A nanobody against a Spirochaetota ribonuclease HI family protein

The site on this target, a ribonuclease HI family protein from Spirochaetota, posed a mixed chemical problem. An exposed strand edge offered backbone hydrogen bonds, while the surface around it mingled greasy side chains with charged ones. A binder had to pair with the strand and cover the nonpolar patches without stranding a charge away from water. All structures and binding effects here were model predictions, and experiments might show something different.

The target sequence, possibly one domain of the protein: MYVDGASKGNPGPAGIGIVIYDGDDRLVGKVSAYIGKKTNNQAEYSALLRAIQLALYFKTKTLKIRSDSELVVRQLTGEYQVSNANIKKLYERVMELKKQIPNVKIEHVMRNFNEKADFLAKKAADKKDKIR

The starting nanobody: QVQLQESGGGSVQAGGSLRLSCVASGSTSGIVNTDWYRQAPGKQRELVAGIDKDGRTTYGDFVKGRFTISRDNAKNTVYLQMDSLKPEDTAVYYCAATVLISRYETMEYWGHGTQVTVSS

Computed backbone of the complex, before any changes:
């Protein structure tokens, strides 16, 4: 899965984007969601949390998550500490759900390799009204 | 979850016709839009046609009246009628359905694709 969060301001109207591939690199799904007013880091964590929730729903045993947020990836690998209270809640939720999936890898990718997820996140952030 | 099954692909001579089918199963009541995309070797996926829950249709610029998208709600099936086929229409054709998950979230589901080959 490729994930990205975007906000229009820090904080501002925010969205998440997720692009889902199977084990043969076939595109099988995309997610786009407006998540309210959030910081950039809250949006990045929210995208990653949603990806893990989807993997649990699909009963995935091996999950690879790619994010262009080096901070988020390093926090989730234990390399950086999490001190912001709102981010810490998201971090703890991610770590809790991650345990329920046998094999999870979270890795950093360059921004130019995450363009589809970035587009979905930005598009969702532009749509602050709900779909009826 | 929604599962999509494409069918109707195959080989045809230029000027011929094919009808593709996309059958949706699972939690299909949330589908708000269904699209056909295609991808030729070495090219990006491009929109061929789409139909929303209200029956409104869209077409890619290259279609120019040669293709028609339609839906049979009783069968949860979306069709792509392809007429006047050209070798340039050779591609894998994919069905994609957009589902409202919640007030603020959409999910796109993608089929495996069906090959269309048009020989001159």
């Amino acid at each position: 899965m490729y994930v990205d969060g975007a906000s229009k301001g820090n904080p501002g109207p925010a969205g998440i984007g997720i692009v889902i591939y199977d084990g043969d690199d076939r595109l099988v799904g995309k997610v786009s969601a407006y998540i309210g007013k959030k910081t950039n880091n809250q949006a990045e964590y929210s995208a990653l949390l949603r990806a893990i929730q989807l993997a649990l729903y699909f009963k995935t045993k091996t999950l690879k998550i790619r994010s262009d947020s080096e901070l988020v990836v390093r926090q989730l690998t234990g390399e950086y500490q999490v001190s912001n209270a709102n981010i810490k809640k998201l971090y703890e939720r991610v770590m809790e759900l991650k345990k329920q999936i046998p094999n999870v890898k979270i890795e950093h990718v360059m921004r130019n390799f995450n363009e589809k997820a970035d587009f979905l996140a930005k598009k969702a952030a532009d749509k602050k009204d709900k779909i009826r | 979850q929604v599962q999509l099954q494409e069918s109707g692909g195959g080989s045809v001579q230029a000027g011929g016709s094919l009808r593709l089918s996309c059958v949706a199963s699972g939690s299909t009541s949330g589908i708000v839009n269904t699209d056909w995309y295609r991808q030729a070797p070495g090219k990006q996926r491009e929109l061929v046609a789409g139909i929303d829950k209200d029956g409104r249709t869209t077409y890619g610029d290259f279609v120019k009246g040669r293709f028609t998208i339609s839906r049979d709600n009783a069968k949860n099936t979306v069709y792509l009628q392809m007429d006047s086929l050209k070798p340039e229409d050779t591609a894998v054709y994919y069905c994609a359905a957009t589902v409202l998950i919640s007030r603020y979230e959409t999910m796109e589901y993608w089929g495996h694709g069906t090959q269309v080959t048009v020989s001159s």

Numbering ran sequentially along each chain, without an antibody scheme. At the start, the binder's Tyr104, Thr106 and Glu108 in CDR3, and Trp110 in the framework, paired backbone to backbone with the target's Tyr34, Ser32, Lys30 and Val28, respectively. The binder's Leu100 touched Ile131, in the target's C-terminal tail. Every substitution was made in the binder, on the running best, beginning with this design.

Trial 1. Changing Leu100 to Arg, in CDR3, was predicted to be neutral. Leucine had packed against the target's Ile131, whereas arginine found no lasting partner, and the binder's Arg45 also lost contact with the target's Leu27. Neither contact seemed essential at this stage. The starting design remained the running best.

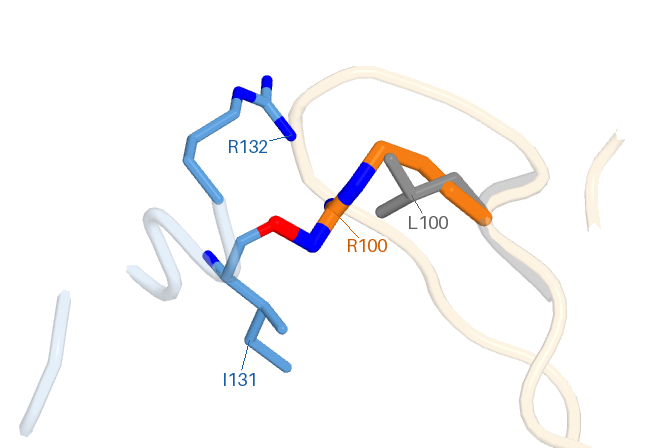
Leu100 to Arg near the target's Ile131 and Arg132, with the old side chain gray, the new one orange and target residues blue. Only one of the repeated predictions is pictured each time, with dashes for its possible hydrogen bonds; some don't hold up in repeat predictions, and the text doesn't count them.

Trial 2. Glu105 to Trp, also in CDR3, made predicted affinity much lower. Glutamate had lain against the target's Val31 and Ala33 while forming a salt bridge with its Arg50. The variant could not be placed with confidence and was discarded. Tryptophan removed the negative charge and added a large, rigid ring, and either could have been responsible.

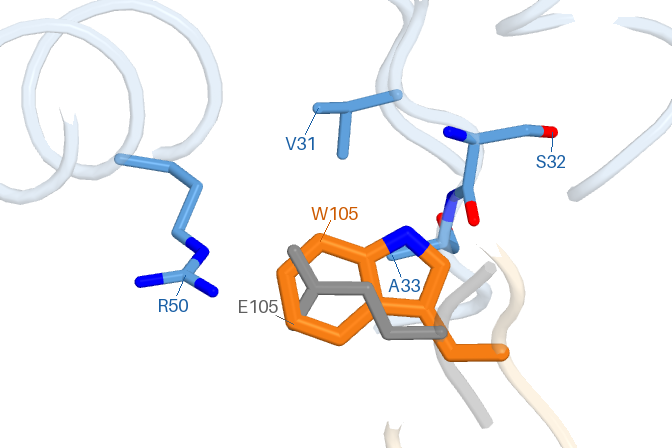
Glu105 to Trp, overlaid on the earlier design's pose, with the target's Val31, Ser32, Ala33 and Arg50.

Trial 3. With Leu100 to Val, predicted affinity was essentially unchanged. The shorter hydrophobic side chain still reached the target's Ile131, as leucine had. Together with the first trial, this suggested that the starting design asked little of this position. Leucine stayed.

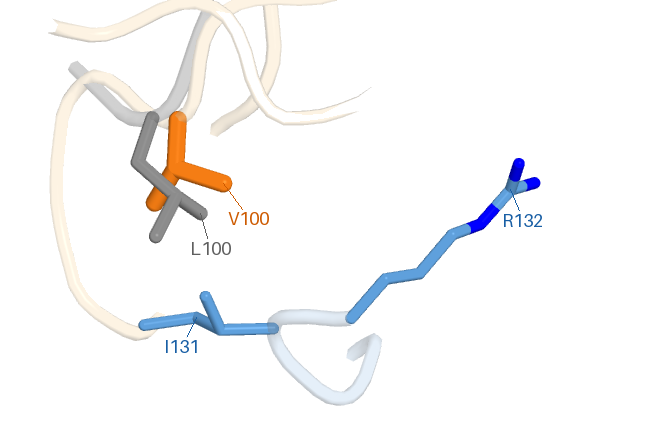
Leu100 to Val beside the target's Ile131 and Arg132.

Trial 4. Thr106 to Lys, in the paired stretch of CDR3, was superior by the score and became the running best. Both residues made the same backbone hydrogen bond with the target's Ser32, and lysine added no steady contact of its own, so the contacts left the gain unexplained.

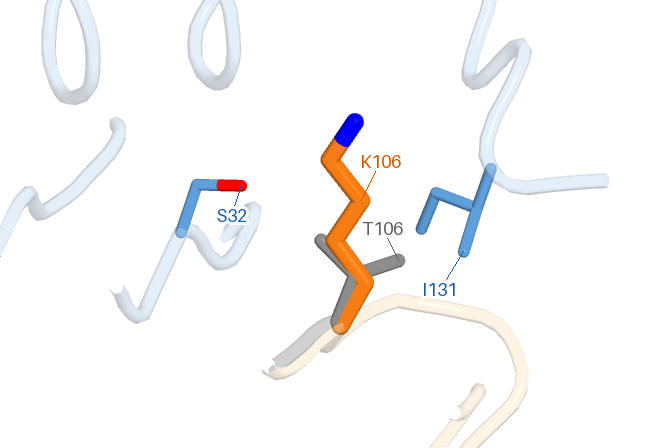
Thr106 to Lys with the target's Ser32 and Ile131.

Trial 5. Tyr104 to Asp, in CDR3, was predicted to be neutral and was not kept. Like tyrosine, aspartate hydrogen-bonded through its backbone to the target's Tyr34 and packed against that residue. Since a small acid could stand in for an aromatic ring, the main chain probably did most of the work here.

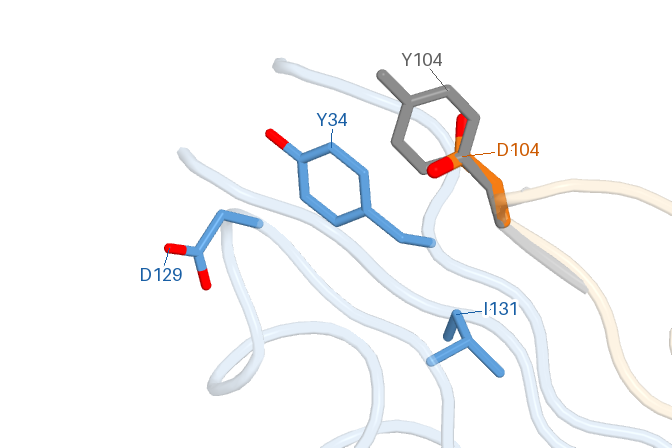
Tyr104 to Asp with the target's Tyr34, Asp129 and Ile131.

Trial 6. Asn33 to Ile, in CDR1, gave higher predicted affinity. Asparagine had made no consistent contact, but isoleucine packed against the target's Ile131 and Arg132, and the binder's Lys106 gained a hydrogen bond to the backbone of Ile131. A nonpolar side chain suits both an isoleucine and the hydrocarbon stem of an arginine, so it plausibly helped settle the tail against the binder. The running best now carried Ile33 and Lys106.

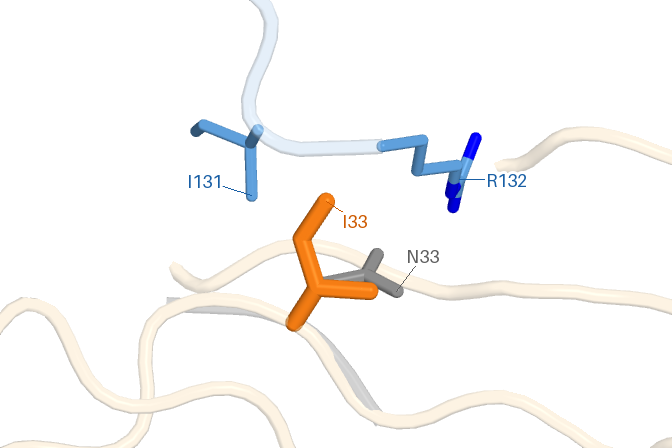
Asn33 to Ile beside the target's Ile131 and Arg132.

Trial 7. Lys106 to Phe was predicted to be strongly deleterious. By now lysine paired with the target's Ser32, packed on its Ile131 and hydrogen-bonded to the backbone of that same residue. Phenylalanine, which yielded no reliable binding mode, offered nonpolar surface but no side-chain donor, and its ring may also have fitted poorly. Lysine was retained.

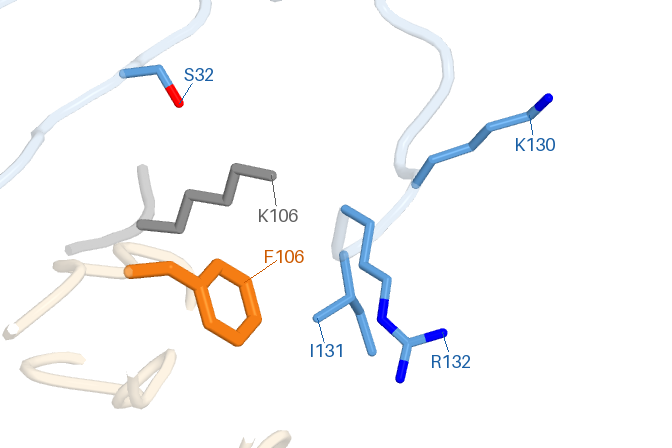
Lys106 to Phe, superimposed on the earlier design's pose, with the target's Ser32, Lys130, Ile131 and Arg132.

Trial 8. Lys106 to Leu was far inferior by the score and was dropped. Lysine's contacts with the target's Ser32 and Ile131 gave way to an uncertain complex. Leucine is smaller and more flexible than phenylalanine, so the ring alone was unlikely to have been the trouble.

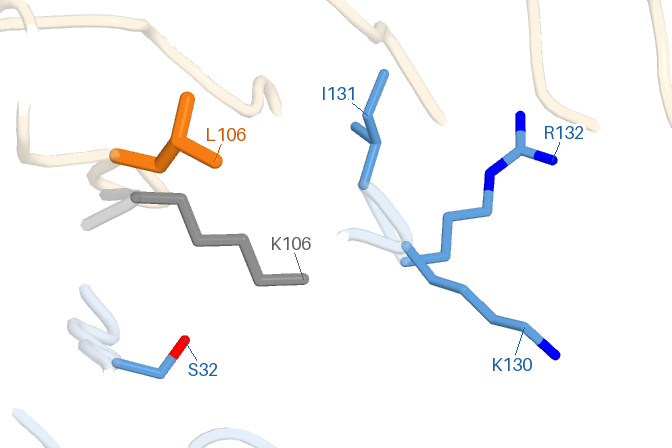
Lys106 to Leu, placed on the earlier design's pose, with the target's Ser32, Lys130, Ile131 and Arg132.

Trial 9. For Lys106 to Val, predicted affinity was again much lower, and lysine stayed. Valine generally suits strands, yet no dependable arrangement emerged to preserve the contacts with the target's Ser32 and Ile131. All three hydrophobic replacements lacked a polar group, whereas the original threonine, close to valine in shape, had supported the pairing in an earlier background. The position thus appeared to favor polarity, with lysine also long enough to reach the tail.

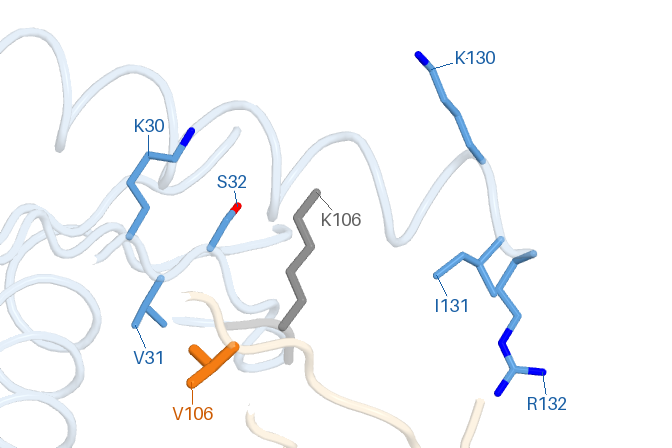
Lys106 to Val with the target's Lys30, Val31, Ser32, Lys130, Ile131 and Arg132.

Trial 10. Met107 to Glu, in CDR3, was predicted to be highly deleterious and was set aside. Methionine had rested on the target's Val31, and in the starting design on its Ile20 too. With glutamate, the binder's position became uncertain. The likely cost was pressing a carboxylate, which prefers water, against a hydrophobic patch.

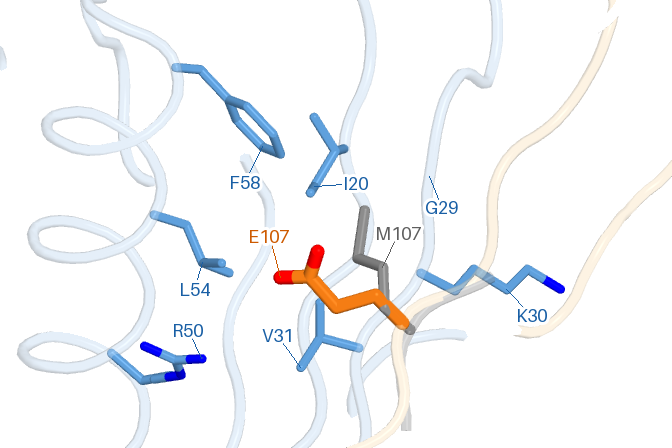
Met107 to Glu, overlaid on the earlier design's pose, with the target's Ile20, Gly29, Lys30, Val31, Arg50, Leu54 and Phe58.

Trial 11. The binder's Gly50 to Phe, in CDR2, ranked as far inferior by the score. Glycine had only grazed the target's Arg132, and the phenylalanine variant produced no trustworthy complex. Glycine's contribution may have been empty space, which a ring would have filled. The running best was unchanged.

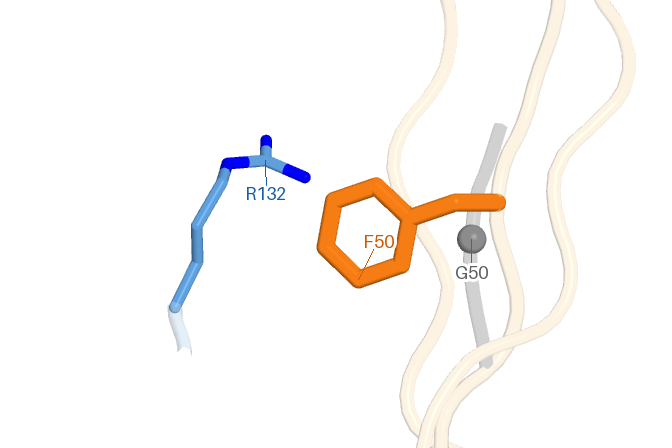
The binder's Gly50 to Phe near the target's Arg132.

Trial 12. Asp35 to Glu, in CDR1, led to lower predicted affinity. Aspartate had formed a salt bridge with the target's Arg132, but glutamate held no steady contact. The binder's Ile33 also lost its packing on the target's Ile131 and Arg132, and the binder's Thr58 lost its hydrogen bond to Arg132. With the charge conserved, the extra methylene presumably misplaced the carboxylate and loosened the tail. Aspartate was kept.

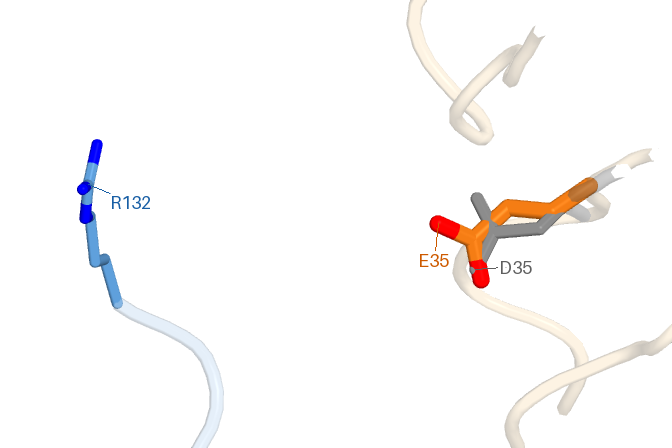
Asp35 to Glu near the target's Arg132.

Trial 13. The binder's Gly50 to Leu was predicted to be strongly deleterious, so glycine remained. Its faint touch on the target's Arg132 disappeared, and leucine made no lasting contact instead. The binder's Asp35 and Thr58 both let go of Arg132, and its Ile33 came off the target's Ile131. As with phenylalanine, added bulk seemed to deny the terminal arginine the room it needed.

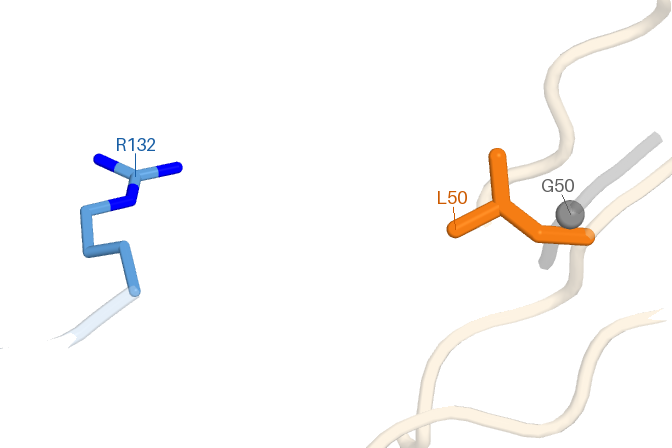
The binder's Gly50 to Leu near the target's Arg132.

Trial 14. After Glu108 to Asp, in CDR3, predicted affinity was much lower. The backbone hydrogen bond with the target's Lys30 survived, but the packing against that lysine did not. Aspartate was probably too short to lie alongside it and is generally less suited to strands, although one lost contact hardly explained so large a drop. The substitution was not carried forward.

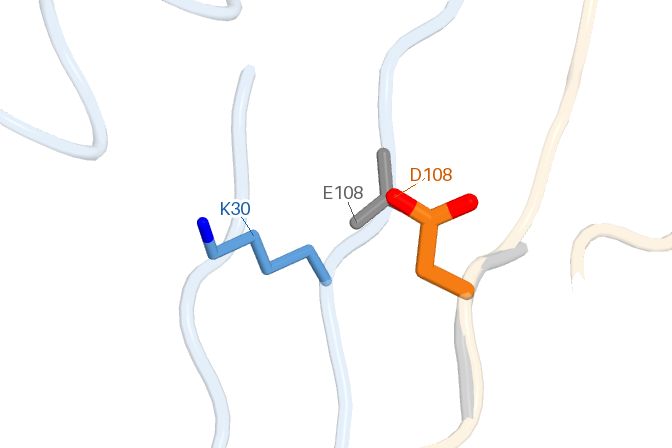
Glu108 to Asp beside the target's Lys30.

Trial 15. Glu108 to Pro was also far inferior by the score and was discarded. Where glutamate had both paired with and packed on the target's Lys30, proline left no convincing bound arrangement. Proline has no backbone NH and restricts the chain's geometry, so it probably disrupted the strand pairing as well as the side-chain packing.

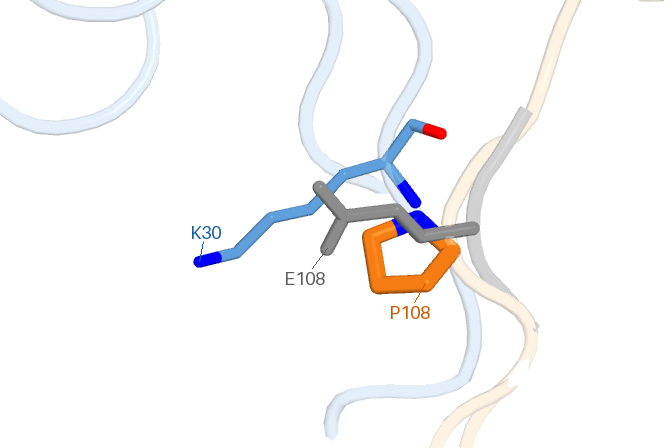
Glu108 to Pro, superimposed on the earlier design's pose, with the target's Lys30.

Trial 16. Leu100 to Arg, now made alongside Ile33 and Lys106, was predicted to be beneficial and became the running best. In this background leucine had no steady contact, while arginine packed on the target's Ile131 and hydrogen-bonded to the backbone of its Asp129. The binder's Tyr104 gained packing on Asp129, though its Thr58 lost the hydrogen bond to the target's Arg132. The same substitution had been neutral in the first trial, so the intervening changes may have brought the tail within reach of arginine's long stem and donor groups.

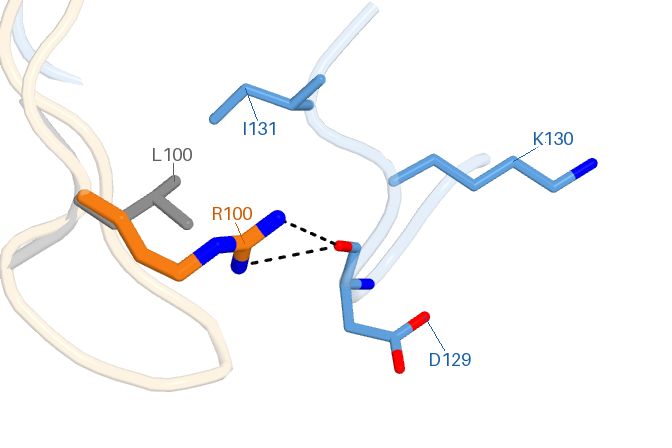
Leu100 to Arg with the target's Asp129, Lys130 and Ile131.

Trial 17. Val32 to Ile, in the binder's CDR1, was predicted to be severely deleterious. Both side chains packed on the target's Ile131, but with isoleucine the binder's Thr98 and Lys106 no longer did. One extra carbon apparently nudged Ile131 out of a snug seat shared by several residues. Valine was retained.

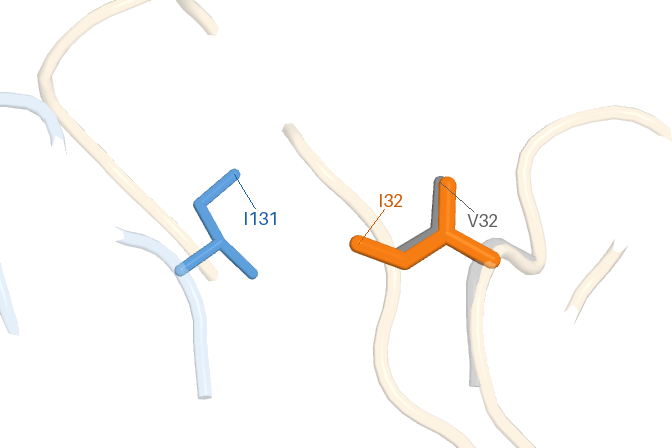
The binder's Val32 to Ile beside the target's Ile131.

The overall best was the design from trial 16, combining Asn33 to Ile, Leu100 to Arg and Thr106 to Lys. Its predicted affinity was much higher than that of the starting nanobody, and its interface was modelled with confidence.

The final sequence: QVQLQESGGGSVQAGGSLRLSCVASGSTSGIVITDWYRQAPGKQRELVAGIDKDGRTTYGDFVKGRFTISRDNAKNTVYLQMDSLKPEDTAVYYCAATVRISRYEKMEYWGHGTQVTVSS

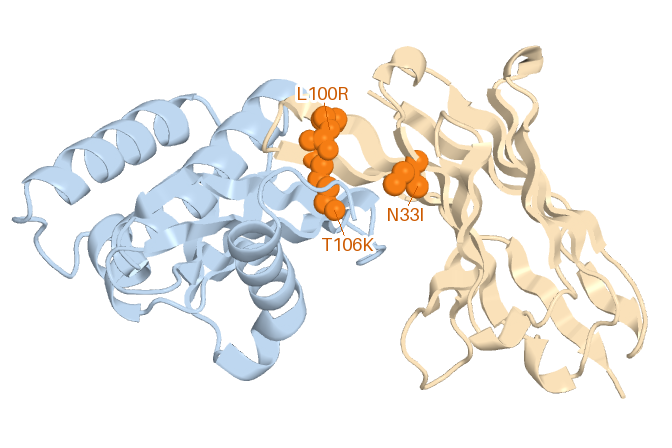
The whole final complex, with the target pale blue, the binder pale orange and the side chains that differ from the start as orange spheres.

For this target, the predictions favored a binder that paired with the exposed strand and also cradled the tail. Along the strand, binder positions 104, 106, 108 and 110 supplied backbone hydrogen bonds. Position 104 tolerated either tyrosine or aspartate, but the preferred side chains elsewhere were more specific: an acidic Glu105 facing the target's Arg50, a nonpolar Met107 on its Val31, and the full length of Glu108 beside its Lys30.

At the tail, the predictions favored enclosing the target's Ile131 with the binder's compact Val32, hydrophobic Ile33 and Thr98, together with the long stems of Arg100 and Lys106, which also offered donors to the tail's backbone. The target's Arg132 was best served by a short acid at binder position 35 and the space left by glycine at binder position 50. The changes to avoid, by these predictions, were added bulk at binder positions 32, 35 and 50, tryptophan at 105, purely hydrophobic side chains at 106, an acid at 107, and aspartate or proline at 108.